Q: The target is immunity protein 35 of a polymorphic toxin system from Streptosporangiales: MRTSQSVKEQQRAYAQRLLTALREELALRDVPAVLVVAEDGRPALDVTDSRCRMRRVFVQLPFCWFYWGDQSDERVSFLKMPIAVDRIEQAAREGWHEGEQGELSIDLDKIVDAYRG

The starting binder is a nanobody: AVQLQASGGGFVQPGGSLRLSCAASGFTSSIIAMGWFRQAPGKEREFVSAINTPTGFTYYADSVKGRFTISRDNSKNTVYLQMNSLRAEDTATYYCAADTKGYYTIDDGSAYDYWGQGTQVTVSS

Backbone model:
């Protein structure tokens, strides 16, 4: 087993606190966002763009990201919250990429592709 | 050369305390996590505690939660494990490990690409 149930709960709690902080900052900028729990149990934030389309923002703790897709411009570090909030607000104002939200995956054979941006 | 140096082990009575240190040197890549694992003779290595170094978030195995505290000295690339209320079952060789690649599995030893040589902790029963 790779991750114990207790550690998964700890990771989910940290992710939820980060997403709650993000939601509060986006609310100050009139960006609609709703805290949710995805079917796999991950906390997430559903953010609505200028065209009323939704993206689900997740947290990736090892790389310190908020992310809402698999492209290099669909993630931002949460270590500098004001920068992260600005970046997500701008992406929502410009409108999400067309099509369905891409799914981020991390494995050894794919790491180079994930970072090529 | 890349090195993780674990120290601070020793012999202690049940209920006692020890503080382990792990100093990292020679790293050219950012360290994403530092962790402590332990292995008793004849048993598999098991997760004890870890810290995500950029955020400071800490993680603990259930068996040590409330008794052990992991912390980091940001200026020295050193992590500490304060072990309180020690029990006979805590007897093991304690290993420090570093993850420079950032996988989701902070409590899985296979996610750590650098390992120290270990320090022995013995709690008399």
């Amino acid at each position: 087993m790779r991750t114990s149930q207790s550690v998964k709960e700890q990771q989910r709690a940290y992710a939820q606190r980060l997403l709650t902080a993000l939601r509060e900052e986006l609310a100050l900028r009139d960006v609609p966002a709703v805290l949710v729990v995805a079917e796999d149990g991950r906390p997430a934030l559903d953010v609505t763009d200028s065209r009323c389309r939704m993206r689900r923002v997740f947290v990736q703790l090892p790389f310190c990201w908020f992310y809402w897709g698999d492209q290099s411009d669909e993630r931002v570090s949460f270590l500098k919250m004001p920068i992260a909030v600005d970046r997500i607000e701008q992406a929502a104002r410009e409108g999400w990429h067309e099509g369905e939200q891409g799914e981020l995956s991390i494995d050894l054979d794919k790491i180079v592709d994930a970072y090529r941006g | 050369a890349v090195q993780l140096q674990a120290s601070g082990g020793g012999f202690v009575q049940p209920g006692g305390s020890l503080r382990l240190s792990c100093a990292a040197s020679g790293f050219t890549s950012s360290i994403i996590a530092m962790g402590w694992f332990r292995q008793a003779p004849g048993k598999e290595r098991e997760f004890v505690s870890a810290i995500n170094t950029p955020t400071g978030f800490t993680y603990y195995a259930d068996s040590v939660k409330g008794r052990f505290t992991i912390s980091r000295d940001n200026s020295k690339n050193t992590v500490y494990l304060q072990m309180n209320s020690l029990r006979a079952e805590d007897t093991a060789t304690y290993y420090c490990a570093a993850d420079t690649k950032g996988y989701y599995t902070i409590d899985d030893g296979s996610a750590y690409d650098y390992w120290g040589q270990g320090t022995q902790v013995t709690v008399s029963s």

Where do they meet?

A: Every verdict on binding comes from a predicted interface score, and the structures too are computed rather than measured. Numbering runs sequentially along each chain, with no antibody scheme.

The binder's CDR2, CDR3 and nearby framework lie against a helical stretch of the target running from Thr3 to Leu18. The site extends to target Leu61 and Pro62, a loop carrying Phe78 and Leu79, and the region around Leu108.

Q: What happens with asparagine in place of binder Tyr59?

A: Tyr59, in CDR2, rests against target Gln10, Gln11 and Tyr14. This candidate scores below the starting design, which remains the incumbent. No reliable pose emerges, so the new contacts are unknown. Asparagine is probably too small to cover the turn of helix that the ring spans.

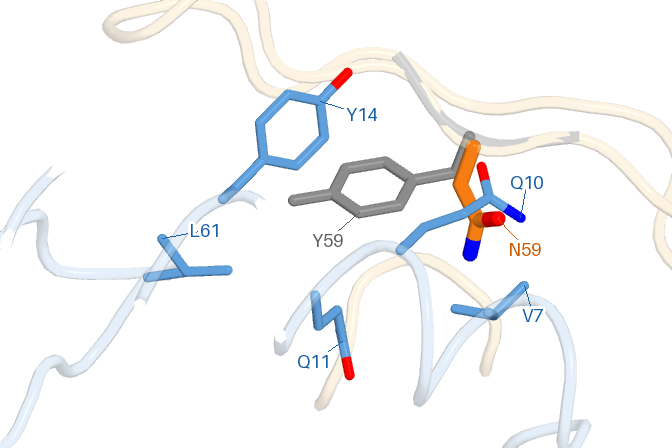
Asparagine in place of binder Tyr59, laid onto the earlier pose by target Gln10, Gln11 and Tyr14, with the old side chain gray, the new one orange and target residues blue. The close-ups each come from a single predicted structure, whose polar contacts are dashed; the text counts only contacts that most of the models share.

Q: And glutamate in place of binder Asp107?

A: This CDR3 aspartate hydrogen-bonds to target Thr3 and the backbone of Ser4, and sits against Thr3 and Val7. The candidate scores below the incumbent and cannot be placed with confidence. Since the charge is unchanged, the likely issue is reach: an extra methylene could carry the carboxylate past its partners at the start of the helix.

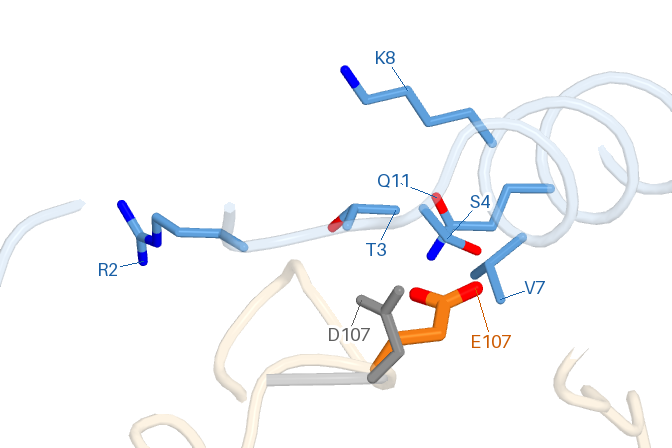
Glutamate in place of binder Asp107, laid onto the earlier pose near target Thr3, Ser4 and Val7.

Q: What about tyrosine in place of binder Asp107?

A: The same contacts with target Thr3, Ser4 and Val7 are at stake. Tyrosine also scores below the incumbent, with no dependable pose. The first turn of a helix has free backbone NH groups that often welcome a small, negative side chain, and a bulky neutral ring is plausibly a poor stand-in.

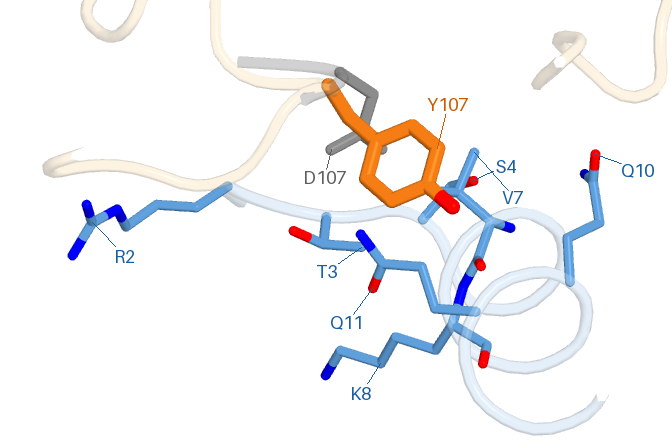
Tyrosine in place of binder Asp107, laid onto the earlier pose near target Thr3, Ser4, Val7 and Gln11.

Q: How does aspartate in place of binder Thr105 fare?

A: Thr105, in CDR3, only grazes target Thr3. This candidate scores above the incumbent and takes its place. Asp105 makes a hydrogen bond to that threonine, suggesting that the carboxylate, a good acceptor, turns a marginal contact into a useful one. The substitution is carried forward.

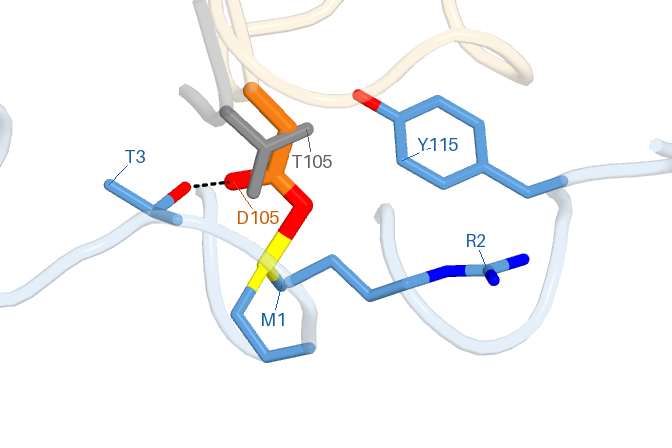
Aspartate in place of binder Thr105, with target Met1, Arg2, Thr3 and Tyr115.

Q: With Asp105 present, what does asparagine in place of binder Tyr59 do?

A: It again removes the ring lying on target Gln10, Gln11 and Tyr14. The result scores far below the new incumbent, and its pose is uncertain. Whatever the binder gains in CDR3 apparently cannot make up for that broad contact.

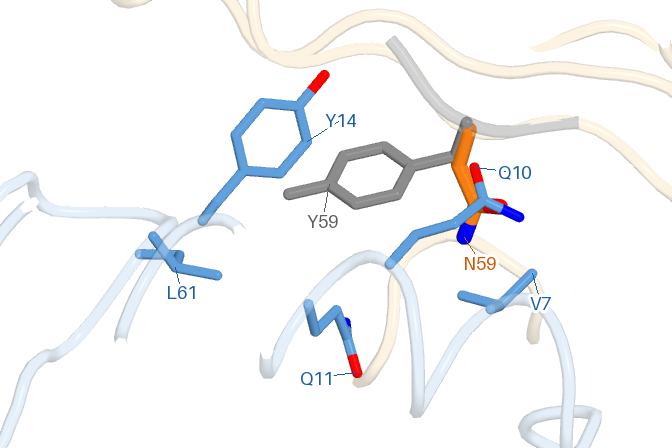
Asparagine in place of binder Tyr59, laid onto the earlier pose beside target Val7, Gln10, Gln11 and Tyr14.

Q: And arginine in place of binder Thr55?

A: Thr55, in CDR2, leans on Phe78 in the target loop. The candidate scores far below the incumbent. Without a trustworthy pose, contacts cannot explain the drop. A long, charged side chain may be awkward beside that hydrophobic loop, though this inference applies only to the present binder sequence.

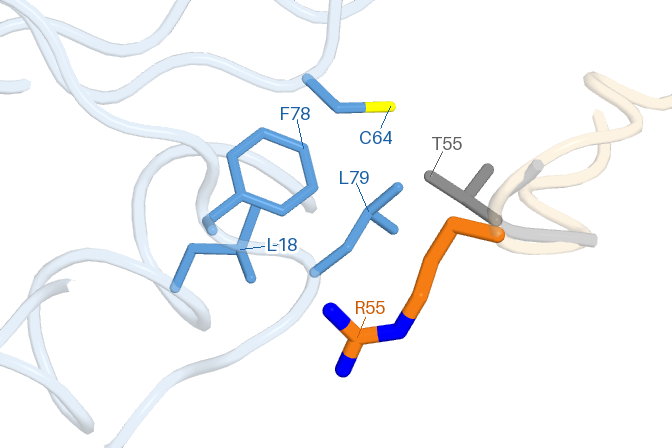
Arginine in place of binder Thr55, with target Leu18, Cys64, Phe78 and Leu79.

Q: What does tyrosine in place of binder Asp107 give on this incumbent?

A: The aspartate being replaced touches target Val7 and hydrogen-bonds to Thr3 and the Ser4 backbone. This time tyrosine scores far below the incumbent, again without a clear placement. The binder's nearby Asp105 does not seem able to cover for a small acid lost at position 107.

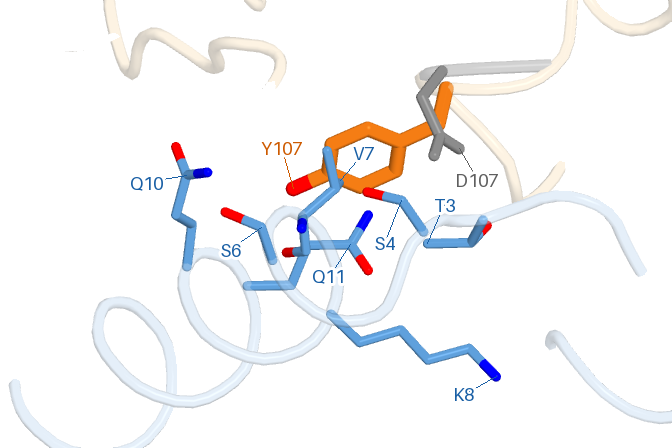
Tyrosine in place of binder Asp107, laid onto the earlier pose beside target Thr3, Ser4, Ser6 and Val7.

Q: What about threonine in place of binder Phe57?

A: Phe57, in CDR2, nestles against target Tyr14, Leu18 and Leu61. With threonine, the design scores far below the incumbent, and the prediction settles on no firm pose. Those target residues form a hydrophobic patch from two separate parts of the chain. A phenyl ring can bridge them, whereas a short, partly polar side chain probably cannot.

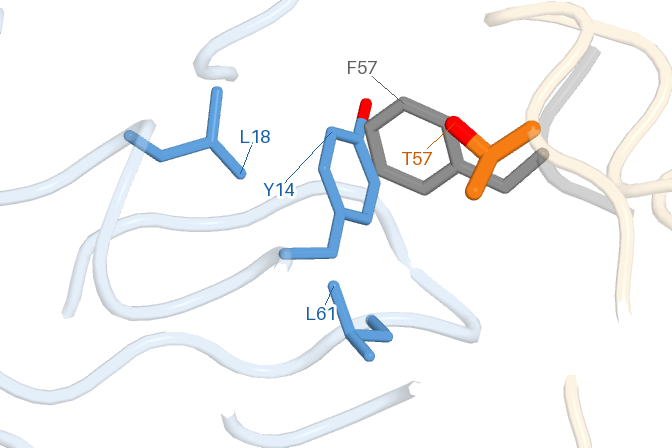
Threonine in place of binder Phe57, with target Tyr14, Leu18 and Leu61.

Q: How does histidine in place of binder Tyr59 compare?

A: It swaps the ring on target Gln10, Gln11 and Tyr14 for another aromatic ring. The candidate scores far below the incumbent and has no reliable pose. Aromatic character alone appears insufficient. Histidine, like asparagine, is smaller and more polar than tyrosine, so both may leave this helix face poorly covered.

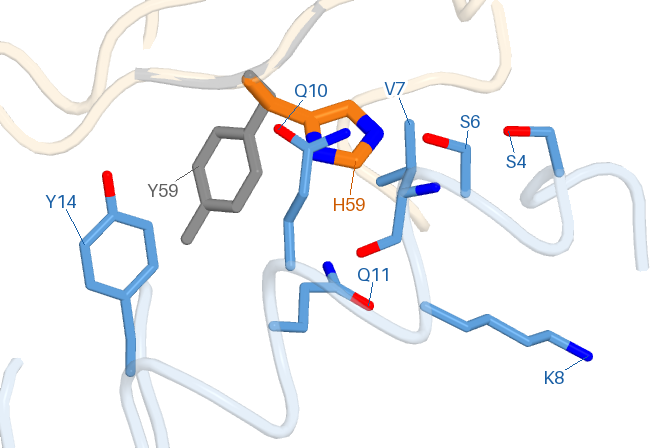
Histidine in place of binder Tyr59, laid onto the earlier pose near target Val7, Gln10, Gln11 and Tyr14.

Q: And arginine in place of binder Lys101?

A: Lys101, in CDR3, makes only glancing contact with target Phe63. Arginine scores above it, so this candidate becomes the incumbent, carrying Arg101 and Asp105. The new side chain merely brushes target Val112. The charge is the same and one faint contact replaces another, so the contacts do not explain the gain.

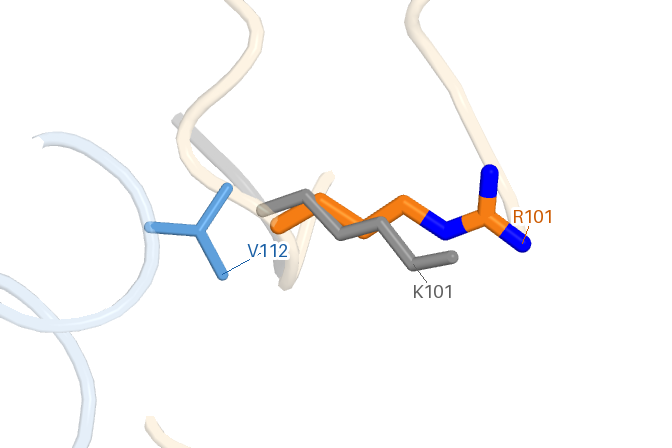
Arginine in place of binder Lys101 near target Val112, with the old binder laid onto the new pose.

Q: What happens with glycine in place of binder Tyr103?

A: Tyr103, also in CDR3, lies against target Leu108. The candidate scores about level with the incumbent and is not carried forward. Gly103 has just a faint contact with target Pro62. Losing a whole ring at so little cost suggests that it contributes little on balance, despite being in the interface.

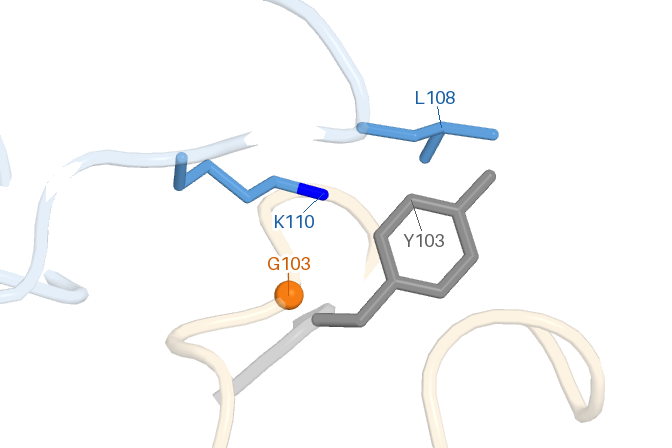
Glycine in place of binder Tyr103, with target Leu108 and Lys110.

Q: What about valine in place of binder Ile32?

A: Ile32, in CDR1, rests on target Tyr115. This candidate scores below the incumbent. Val32 no longer makes that contact and only skims target Pro62. Both side chains are branched and hydrophobic, so isoleucine's extra carbon probably supplies the reach to meet the ring.

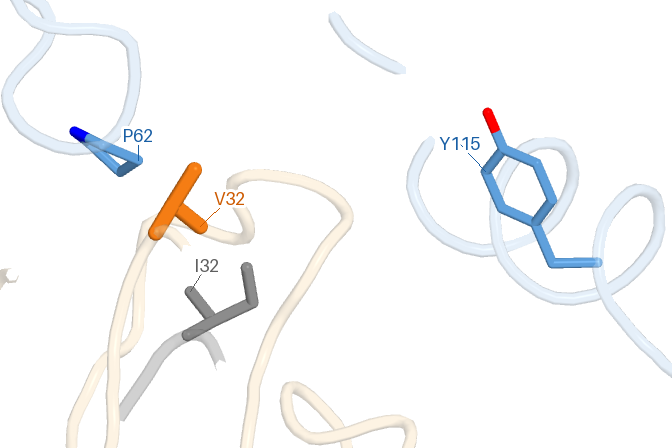
Valine in place of binder Ile32, with target Pro62 and Tyr115.

Q: How does alanine in place of binder Tyr103 fare?

A: Once more the ring on target Leu108 is removed. The candidate scores above the incumbent and succeeds it, adding Ala103 to Arg101 and Asp105. Alanine touches target Pro62 and Asp107 only lightly, so direct contact hardly accounts for the result. Perhaps shedding bulk lets CDR3 settle better, while with glycine the added backbone flexibility cancels that benefit.

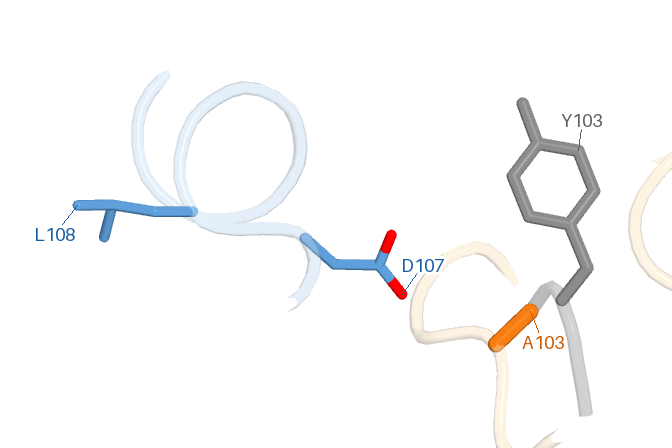
Alanine in place of binder Tyr103, with target Asp107 and Leu108.

Q: And glycine in place of binder Asn52?

A: Asn52, in CDR2, is just within reach of target Leu61 and Pro62. Glycine here scores far below the incumbent. It keeps no consistent contact with the target, and the binder's pose shifts. The asparagine may help hold CDR2 in shape, which would make it more important than its slight contacts suggest.

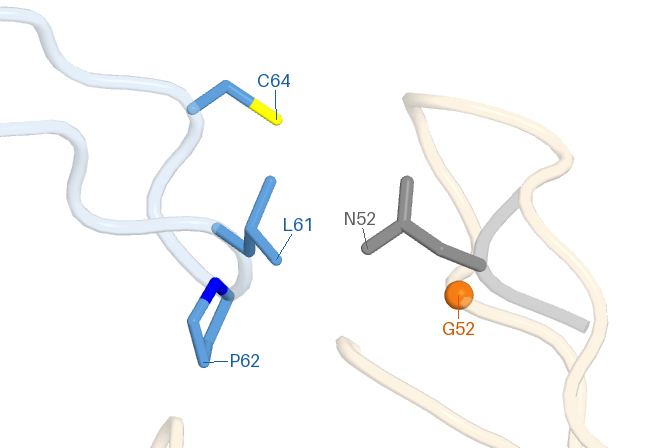
Glycine in place of binder Asn52, with target Leu61, Pro62 and Cys64.

Q: With Arg101 and Ala103 present, what does arginine in place of binder Thr55 do?

A: Thr55 still sits against target Phe78. The candidate scores about the same as the incumbent, so threonine stays. Arg55 lies on target Leu79, and other contacts rearrange. Binder Ile32 meets target Phe63, binder Asn52 hydrogen-bonds to the backbone of target Pro62, and binder Phe57 reaches target Phe78, while binder Pro54 loses target Cys64. These changes may roughly cancel. The same substitution is very costly on the earlier incumbent, so its effect appears to depend on the rest of the binder.

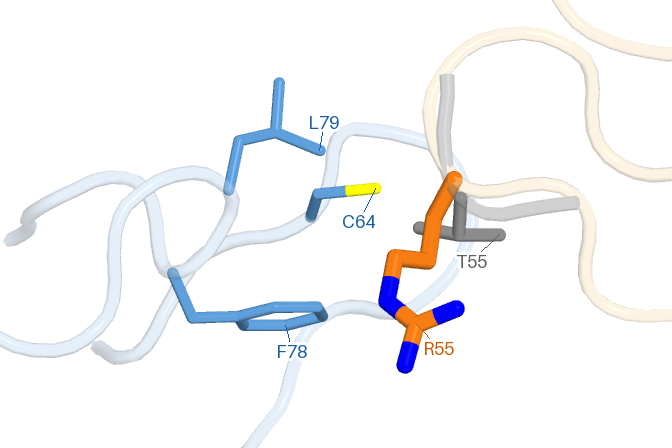
Arginine in place of binder Thr55, with target Cys64, Phe78 and Leu79.

Q: Which design is best overall?

A: The one carrying Arg101, Ala103 and Asp105, which scores far above the start and has a confidently predicted interface: AVQLQASGGGFVQPGGSLRLSCAASGFTSSIIAMGWFRQAPGKEREFVSAINTPTGFTYYADSVKGRFTISRDNSKNTVYLQMNSLRAEDTATYYCAADTRGAYDIDDGSAYDYWGQGTQVTVSS

In this model, binder Asp105 forms a salt bridge with target Lys110 instead of its earlier hydrogen bond to Thr3. Binder Asp107 rests on target Ser4 and Val7, without its starting hydrogen bonds. Binder Tyr104, initially against target Pro62 alone, now also contacts target Gln11, Leu61, Asp107 and Ile111, with backbone hydrogen bonds to that glutamine and aspartate.

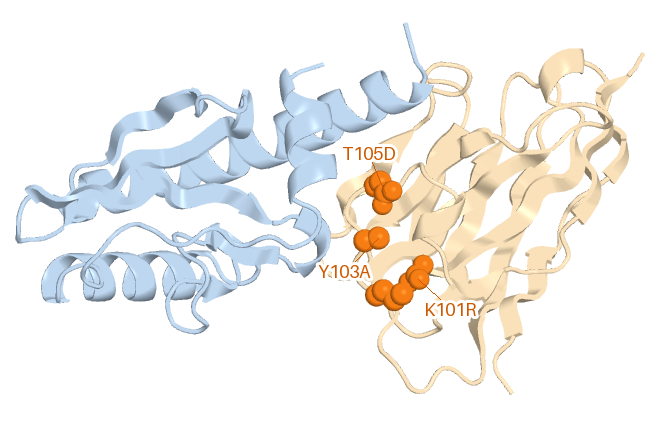
The whole final complex, with the target pale blue, the binder pale orange, and binder Arg101, Ala103 and Asp105 as orange spheres.

Q: So what does this target want from a binder?

A: The predictions favor large aromatic side chains at the center: binder Phe57 on the hydrophobic patch of target Tyr14, Leu18 and Leu61, and binder Tyr59 along the helix. Binder Tyr104 also looks central, and framework Phe47, Tyr60, Asp62 and Lys65 contact the same helix, though no candidate tests these.

Elsewhere on the binder, they favor aspartate at 105 and 107, isoleucine at 32, asparagine at 52, alanine at 103 and, for unclear reasons, arginine at 101. They argue against smaller, more polar residues at 57 and 59, longer or bulkier ones at 107, valine at 32 and glycine at 52. At 55, threonine is the safer choice for predicted binding, since arginine is at best neutral.